Editing a minibinder against a Gemmata phage head-tail joining protein

The target, a phage head-tail joining protein domain-containing protein from Gemmata (possibly just one domain), is: MSRASRGQSALIARLRAAHAPDGALTYVRGAERIDLTGRAWFGRTVFSRIANAGGAAVVFGDRDYLIPKTELPWEPKKGDVVEEVVNGTAQKFEVLPPATGEPDWRYSDPGETLFRVHCKHKGPA

The starting 74-residue minibinder is: SVDKVVSILKEYLDKEFAVMKGNSPLLREFLQNLYTFLGIDVEYVTDEDVERVKKSTVEDVKKEVEKLTRSQLN

Backbone model:
Amino acid sequence: MSRASRGQSALIARLRAAHAPDGALTYVRGAERIDLTGRAWFGRTVFSRIANAGGAAVVFGDRDYLIPKTELPWEPKKGDVVEEVVNGTAQKFEVLPPATGEPDWRYSDPGETLFRVHCKHKGPA
Amino acid sequence: SVDKVVSILKEYLDKEFAVMKGNSPLLREFLQNLYTFLGIDVEYVTDEDVERVKKSTVEDVKKEVEKLTRSQLN
Repeated sequence: MSRASRGQSALIARLRAAHAPDGALTYVRGAERIDLTGRAWFGRTVFSRIANAGGAAVVFGDRDYLIPKTELPWEPKKGDVVEEVVNGTAQKFEVLPPATGEPDWRYSDPGETLFRVHCKHKGPA
Repeated sequence: SVDKVVSILKEYLDKEFAVMKGNSPLLREFLQNLYTFLGIDVEYVTDEDVERVKKSTVEDVKKEVEKLTRSQLN
């Protein structure tokens, strides 16, 4: 790896740290729970404000998690849950297609080293 | 935060764009890494895009990168 390539790897690490979950992060499939705290990052994330009690609204919205392939023993699957502690409260984000005809996950990079996992907010854990 | 991401990218461009401007493979690698981070398919980084960016000022590239980043990360 050249010096310039190492410099860009460091840049990407800084960017990921700047745009990553602050709280605990757990990947859940049935009874299996895998700690991803500090080991996964946000991709595309909808930062929705919480609507007041008089109006229902999208809370936290759609959320992409970037998870290194080496952190999971299998590929993501529709129905898996990412639990993220947000402001002290565990929140569930279910792995689901973001739109009709879209996959529930895809590789984020051409080297196929990162899962991009599409999730929808499902409320408190 | 998105603001922090944008700040880091602008700082990087201020320091490294001149070097990348003289090295098309290095600039391509930067664009591909940026796209991967933002969730954009890297196949959208074409040779034409690389050459266009090479002819841009660092200030114009910073504006384009900020706009793209904010659009992708909200």

The site centers on a target helix bearing Gln8, Leu11, Ile12, Arg14, Leu15, Arg16 and Ala18, which the binder's first two helices lie against. Nearby are the target's His19 and a patch formed by Arg106, Ser108, Asp109, Pro110 and Arg116. All structures here are modeled, so every effect on binding is a prediction rather than a measurement. Each mutant is compared with the incumbent, the best design so far.

The first mutant is Phe30Ile + Leu73Tyr. Binder Phe30 rests on target Leu11 and hydrogen-bonds through its backbone to target Gln8, while Leu73 meets target His19. The pair is predicted to be severely damaging, and no reliable complex emerges. Isoleucine may cover Leu11 poorly, or tyrosine may be too bulky beside His19.

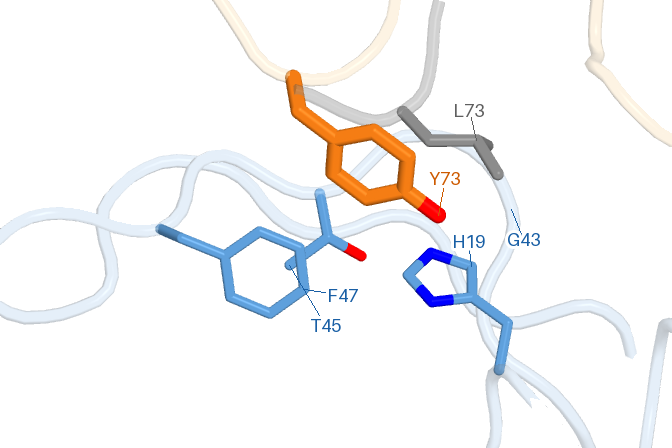
Leu73Tyr overlaid on the earlier pose near target His19, Gly43, Thr45 and Phe47, with the old side chain gray, the new one orange and the target blue. Throughout, dashed lines are the polar contacts of just the one model drawn; the text follows the consensus of the predictions, so the two can differ.

In Ser1Ala + Leu73Ile, the binder's Ser1 starts with a backbone-to-backbone hydrogen bond to target Ala18, and Leu73 is against target His19. These edits are predicted to be tolerated, with about the same score, and the incumbent stays. Ala1 only grazes Ala18, but Ile73 keeps the His19 contact and binder Phe37 joins it. A similarly sized hydrophobe seems an adequate substitute at 73.

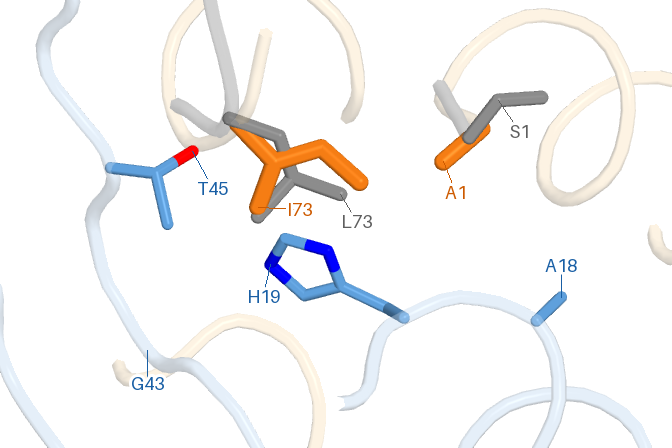
Leu73Ile and Ser1Ala with target Ala18, His19, Gly43 and Thr45.

Ser24Asp + Val42Thr changes a second-helix serine with no lasting target contact and a loop valine that leans on target Pro110. The mutant is superior by the score and becomes the incumbent. Thr42, close to valine in shape, still meets Pro110, and Asp24 stays off the target. The contacts do not explain the gain.

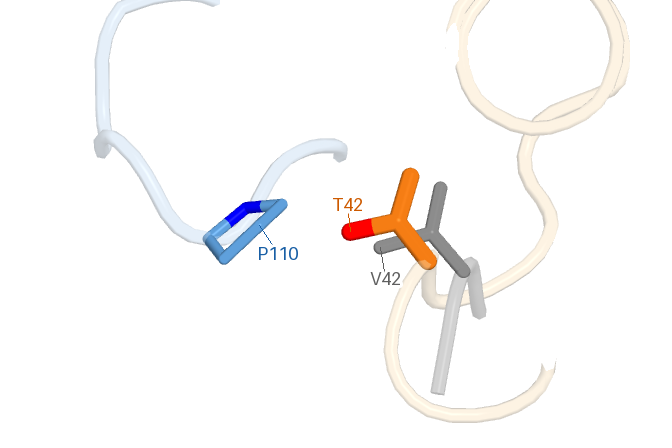
Val42Thr beside target Pro110.

Thr42Val + Asp49Lys reverses the edit next to target Pro110 and flips a charge in the binder's third helix, away from the interface. This is predicted to be advantageous, and both edits are carried forward. Val42 touches Pro110 and Lys49 makes no regular target contact. Threonine at 42 is evidently dispensable, and the benefit may lie in the binder's own surface charge.

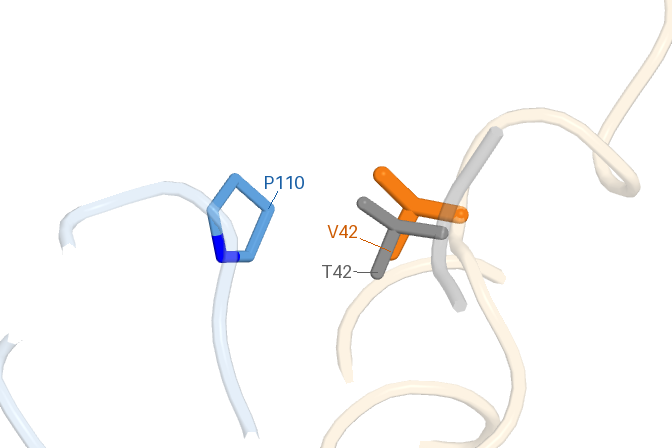
Thr42Val beside target Pro110.

Ser7Ala + Ile40Glu alters the binder's first helix and the loop after its second, at positions that do not consistently touch the target. By the score it is superior, and it takes over as incumbent. Neither new side chain binds the target, but the surroundings adjust. Binder Tyr44 replaces Val42 against target Pro110, binder Thr36 makes a backbone hydrogen bond to target Ser108, and binder Leu73 reaches target Gly43. Alanine may steady the helix, or glutamate may reposition the loop.

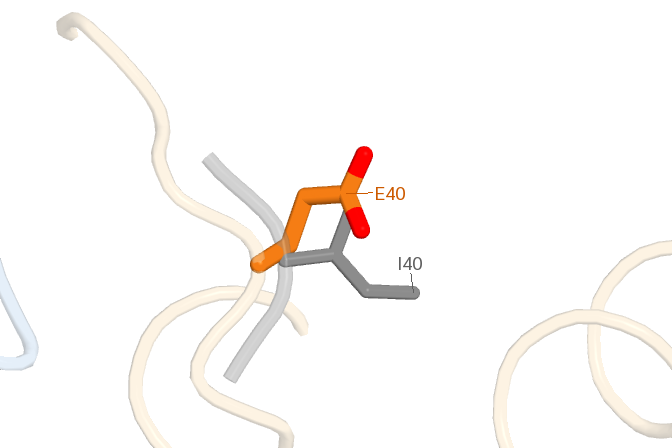
Ile40Glu, with no target residue close enough to draw.

Next is Met20Phe + Glu29Ile. Binder Met20 just brushes target Gln8, whereas Glu29 lies against it. The result is inferior by the score. Both replacements only skim Gln8. Binder Val42 returns to target Pro110 in place of Tyr44, binder Lys4 leaves target Ala18, and binder Asn74 loses a backbone hydrogen bond to target Arg44. Added hydrophobic bulk seems a poor match for a polar glutamine.

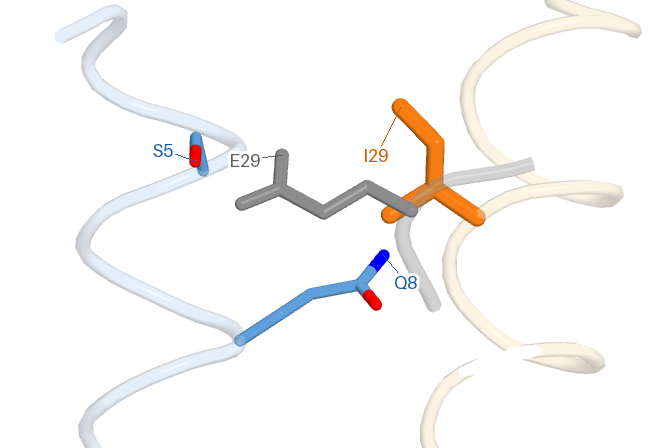
Glu29Ile with target Ser5 and Gln8.

Asn33Ile + Glu43Leu replaces a binder asparagine that hydrogen-bonds to target Gln8 and touches Ile12, plus a loop glutamate at the fringe of target Pro110. The predicted effect is very damaging, leaving no dependable binding mode. Isoleucine cannot make the side-chain bond to Gln8, a plausible cause, although Glu43Leu may contribute.

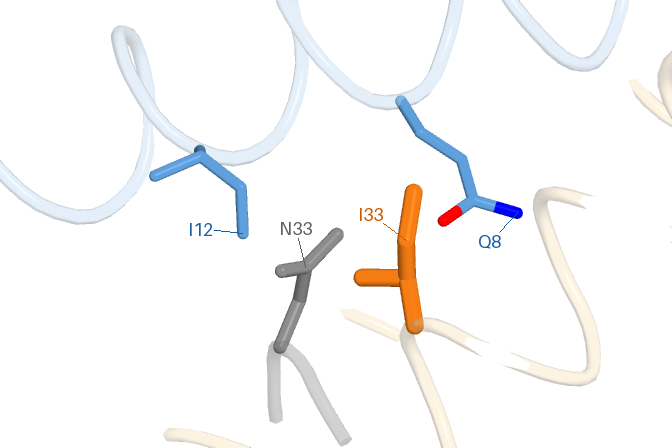
Asn33Ile overlaid on the earlier pose, with target Gln8 and Ile12.

With Tyr12Pro + Leu38Ala, the binder residues at stake are a first-helix tyrosine on target Leu11 and a second-helix leucine glancing off target Arg116. The mutant is far inferior by the score, and the binder moves on the target. Pro12 touches target Leu11 and Arg14, and Ala38 grazes target His19. Despite some new contacts, binder Ser1 and Lys4 lose target Ala18, and binder Ile8 loses target Leu15. Proline lacks the backbone NH a helix needs, so distortion is a likely explanation.

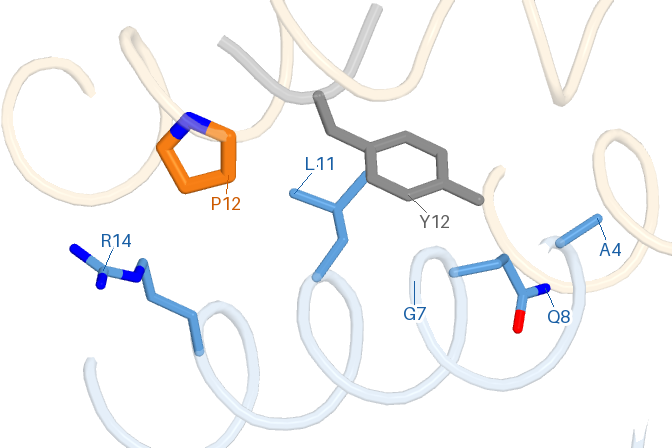
Tyr12Pro with target Ala4, Gly7, Gln8, Leu11 and Arg14.

Consider Phe37Val + Ser71Phe. Binder Phe37 covers target Leu15 and Arg16, with a backbone hydrogen bond to Arg116, and the backbone of binder Ser71 bonds to target Arg44. Together the edits are predicted to be strongly damaging. Val37 touches target Ile12, Leu15 and Arg16 but drops the Arg116 bond, and Phe71 finds no stable partner. Binder Thr36 releases target Ser108 and Asp109, and binder Leu73 loses its backbone pairing with target Thr45. Each edit plausibly loosens its own neighborhood.

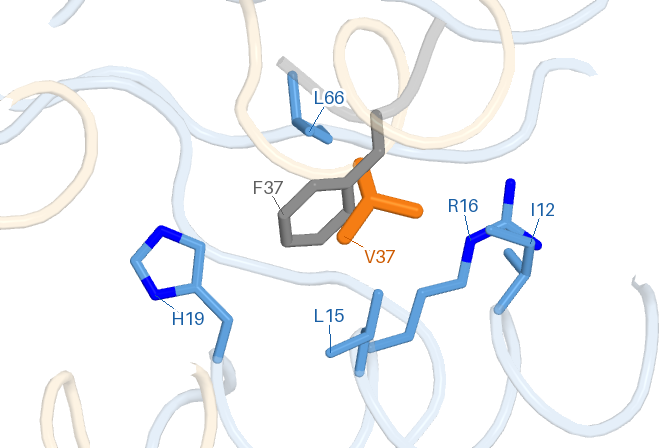
Phe37Val with target Ile12, Leu15, Arg16, His19 and Leu66.

Lys4Tyr + Asp41Trp puts aromatics where binder Lys4 lies along target Ala18 and binder Asp41 forms a salt bridge with target Arg106. The score is far inferior, and the model cannot place the binder with confidence. Tryptophan removes the negative charge facing that arginine and adds considerable bulk, though the tyrosine could also be responsible.

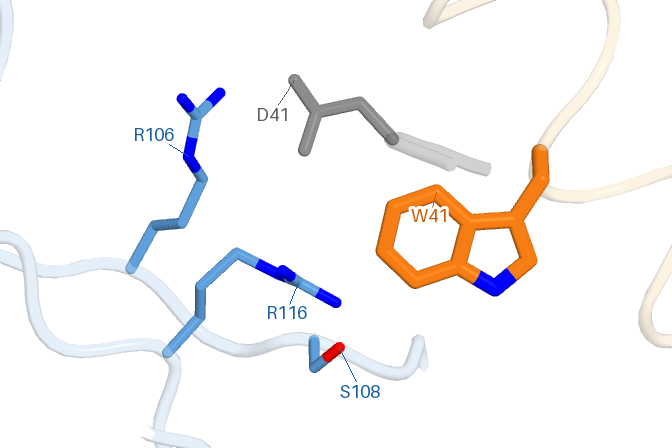
Asp41Trp overlaid on the earlier pose, with target Arg106, Ser108 and Arg116.

Leu38Tyr + Asp41Leu involves binder Leu38, in faint contact with target Arg116, and the same salt bridge to target Arg106. It is predicted to be highly damaging, with no trustworthy complex. Two different uncharged replacements for Asp41 now share this outcome, which suggests the charge matters, although neither is tested alone.

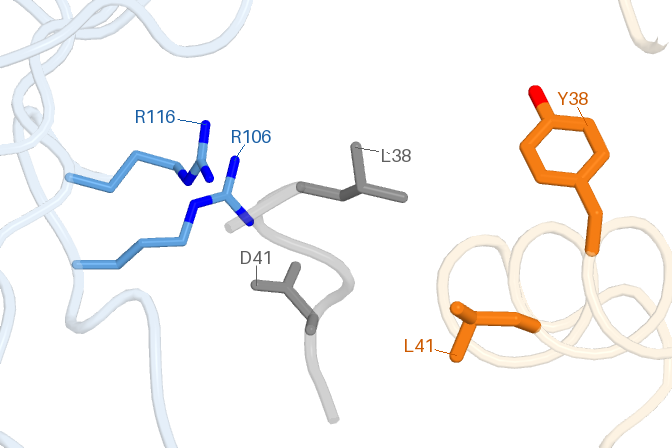
Asp41Leu and Leu38Tyr overlaid on the earlier pose, with target Arg106 and Arg116.

Glu29Ile + Ser71Ala revisits the binder glutamate against target Gln8 and the serine whose backbone bonds to target Arg44. This combination scores as far inferior. Ile29 and Ala71 retain only marginal contact with those partners. Binder Asn74 trades target Arg44 for Thr45, and the binder's Lys4 and Tyr44 leave target Ala18 and Pro110. The same three losses appear with Met20Phe + Glu29Ile, pointing toward the shared edit, while Ser71Ala may deepen the damage.

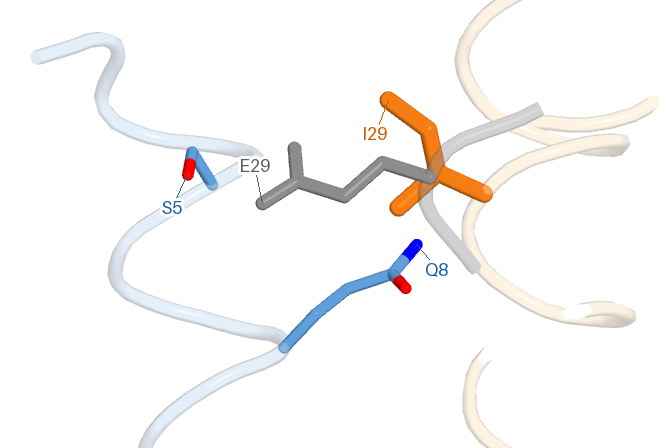
Glu29Ile, from the mutant with Ser71Ala, beside target Ser5 and Gln8.

Ile8Met + Tyr12Arg changes the binder's first helix, where Ile8 sits on target Arg14 and Leu15, and Tyr12 on target Leu11. The prediction is that it is heavily damaging. Both new residues keep those contacts, and Arg12 adds a hydrogen bond to the backbone of target Gly7. However, binder Glu11 loses its salt bridge to target Arg14, binder Asn33 its bond to target Gln8, and binder Val5 its contact with target His19. A positive charge near Arg14 may upset this network, so the new bond probably comes at too high a price.

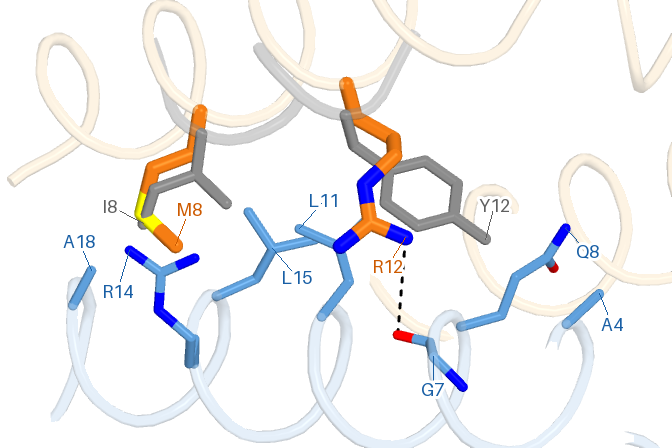
Ile8Met and Tyr12Arg with target Gly7, Gln8, Leu11, Arg14 and Leu15.

Phe37Gly + Glu43Met removes the binder ring lying over target Leu15 and Arg16 and replaces the glutamate that brushes target Pro110. By the score it is far inferior, and no convincing docked structure results. Glycine offers no side chain and tends to weaken helices. Taken with the valine mutant, this suggests that position 37 needs a large hydrophobe.

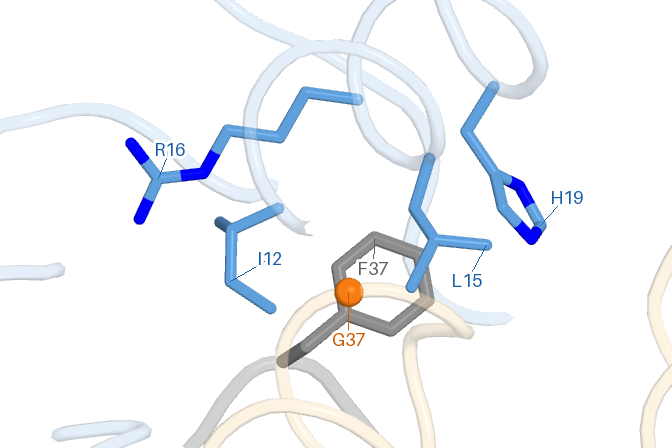
Phe37Gly overlaid on the earlier pose, with target Ile12, Leu15, Arg16 and His19.

In Val42Ser + Glu43Lys, both original binder loop residues touch target Pro110 only lightly. The pair is predicted to be damaging. Ser42 remains peripheral and Lys43 has no persistent contact, while binder Thr36 loses its bond to target Ser108 and binder Tyr44 leaves Pro110. Threonine is accepted at 42 earlier, so polarity alone is an unlikely cause. Losing the branched shape, or adding positive charge near the target's arginines, may unsettle the loop.

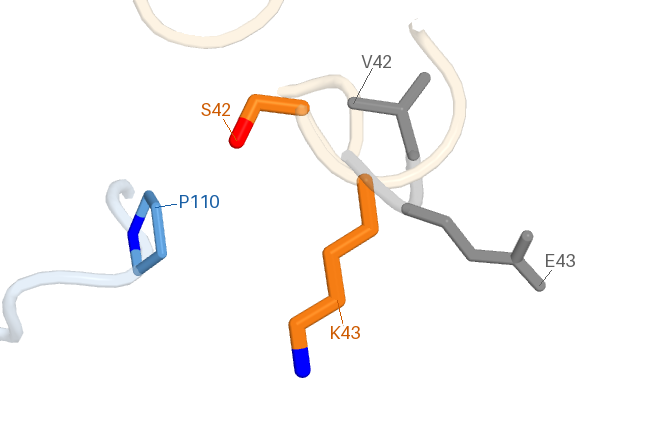
Val42Ser and Glu43Lys near target Pro110, with the old binder overlaid on the new pose.

Ser1Phe + Leu73Asp edits both ends of the binder. Ser1 pairs its backbone with target Ala18, and Leu73 nestles against target His19 and Gly43 while its backbone bonds to Thr45. The mutant is inferior by a wide margin in score, and its placement is unresolved. Phenylalanine may crowd the N-terminal contact, and aspartate puts a charge where a hydrophobe fits.

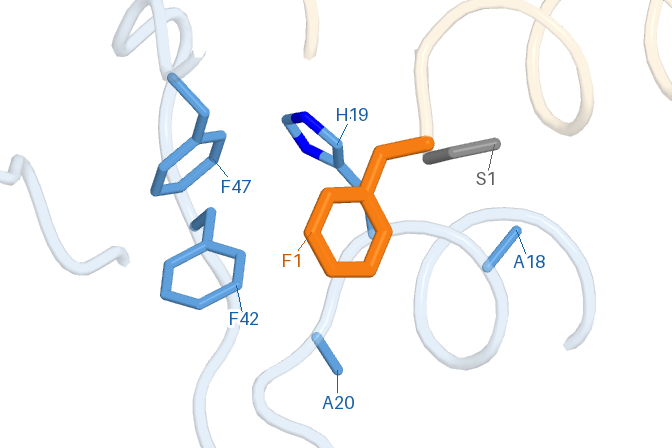
Ser1Phe overlaid on the earlier pose, with target Ala18, His19, Ala20, Phe42 and Phe47.

Ser1Gln + Leu73Gln puts glutamine at those same binder positions, which hold target Ala18 and the His19, Gly43 and Thr45 cluster. It is predicted to be severely damaging. Gln1 moves onto target His19, and Gln73 only skims target Arg44, Phe47, Ser48 and Arg49. Binder Gln72 picks up Arg44, but binder Ser71 and Asn74 lose their backbone bonds to it. The C-terminal end seems to slip without a compact hydrophobe at 73.

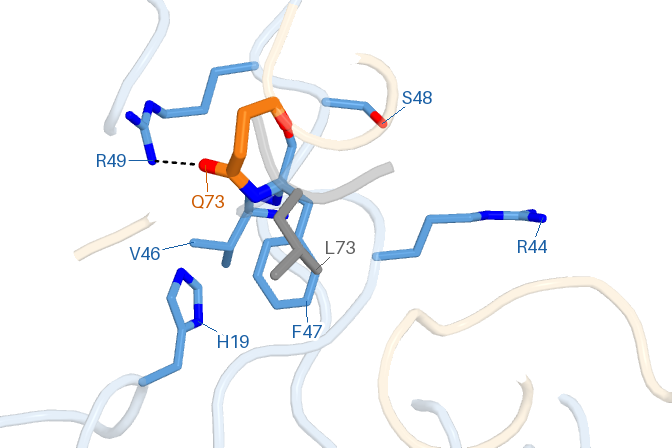
Leu73Gln with target His19, Arg44, Phe47, Ser48 and Arg49, the old binder overlaid on the new pose.

The best design overall is the incumbent established by Ser7Ala + Ile40Glu. It carries Ser7Ala + Ser24Asp + Ile40Glu + Asp49Lys, is far superior to the start by the score, and has a confidently predicted interface. Its sequence is: SVDKVVAILKEYLDKEFAVMKGNDPLLREFLQNLYTFLGEDVEYVTDEKVERVKKSTVEDVKKEVEKLTRSQLN

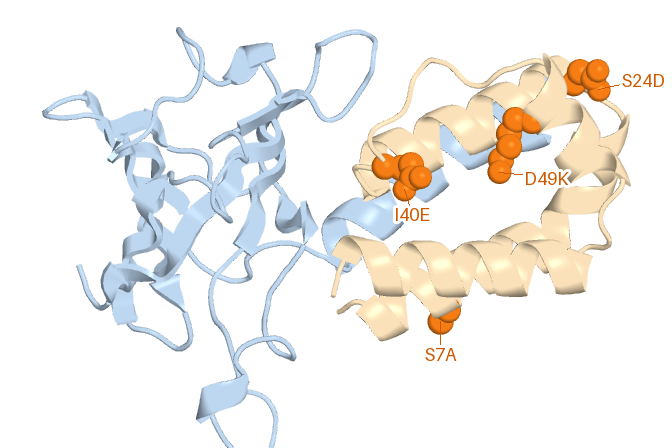
The final complex, with the target pale blue, the binder pale orange and side chains that differ from the start as orange spheres.

The predictions favor keeping hydrophobic cover over the target helix, with binder Ile8, Leu9 and Phe37 on target Leu15, and binder Tyr12 and Phe30 on target Leu11. Around that core they favor polar partners, namely binder Glu29 and Asn33 at target Gln8, and the acidic binder Glu11 and Asp41 opposite target Arg14 and Arg106. At the edges, the models prefer a small residue at binder position 1 and leucine or isoleucine at 73. They also favor a binder loop that keeps Tyr44 on target Pro110, and a tail whose backbone reaches target Arg44 and Thr45.

The predictions argue against shrinking binder Phe37, putting proline in the first helix, making the polar contacts hydrophobic, or placing a polar or bulky residue at 73. Because edits come in pairs, these preferences are inferences. All four retained edits lie at positions without lasting target contact, so the computed gains favor preserving the binding face while tuning the residues that support it.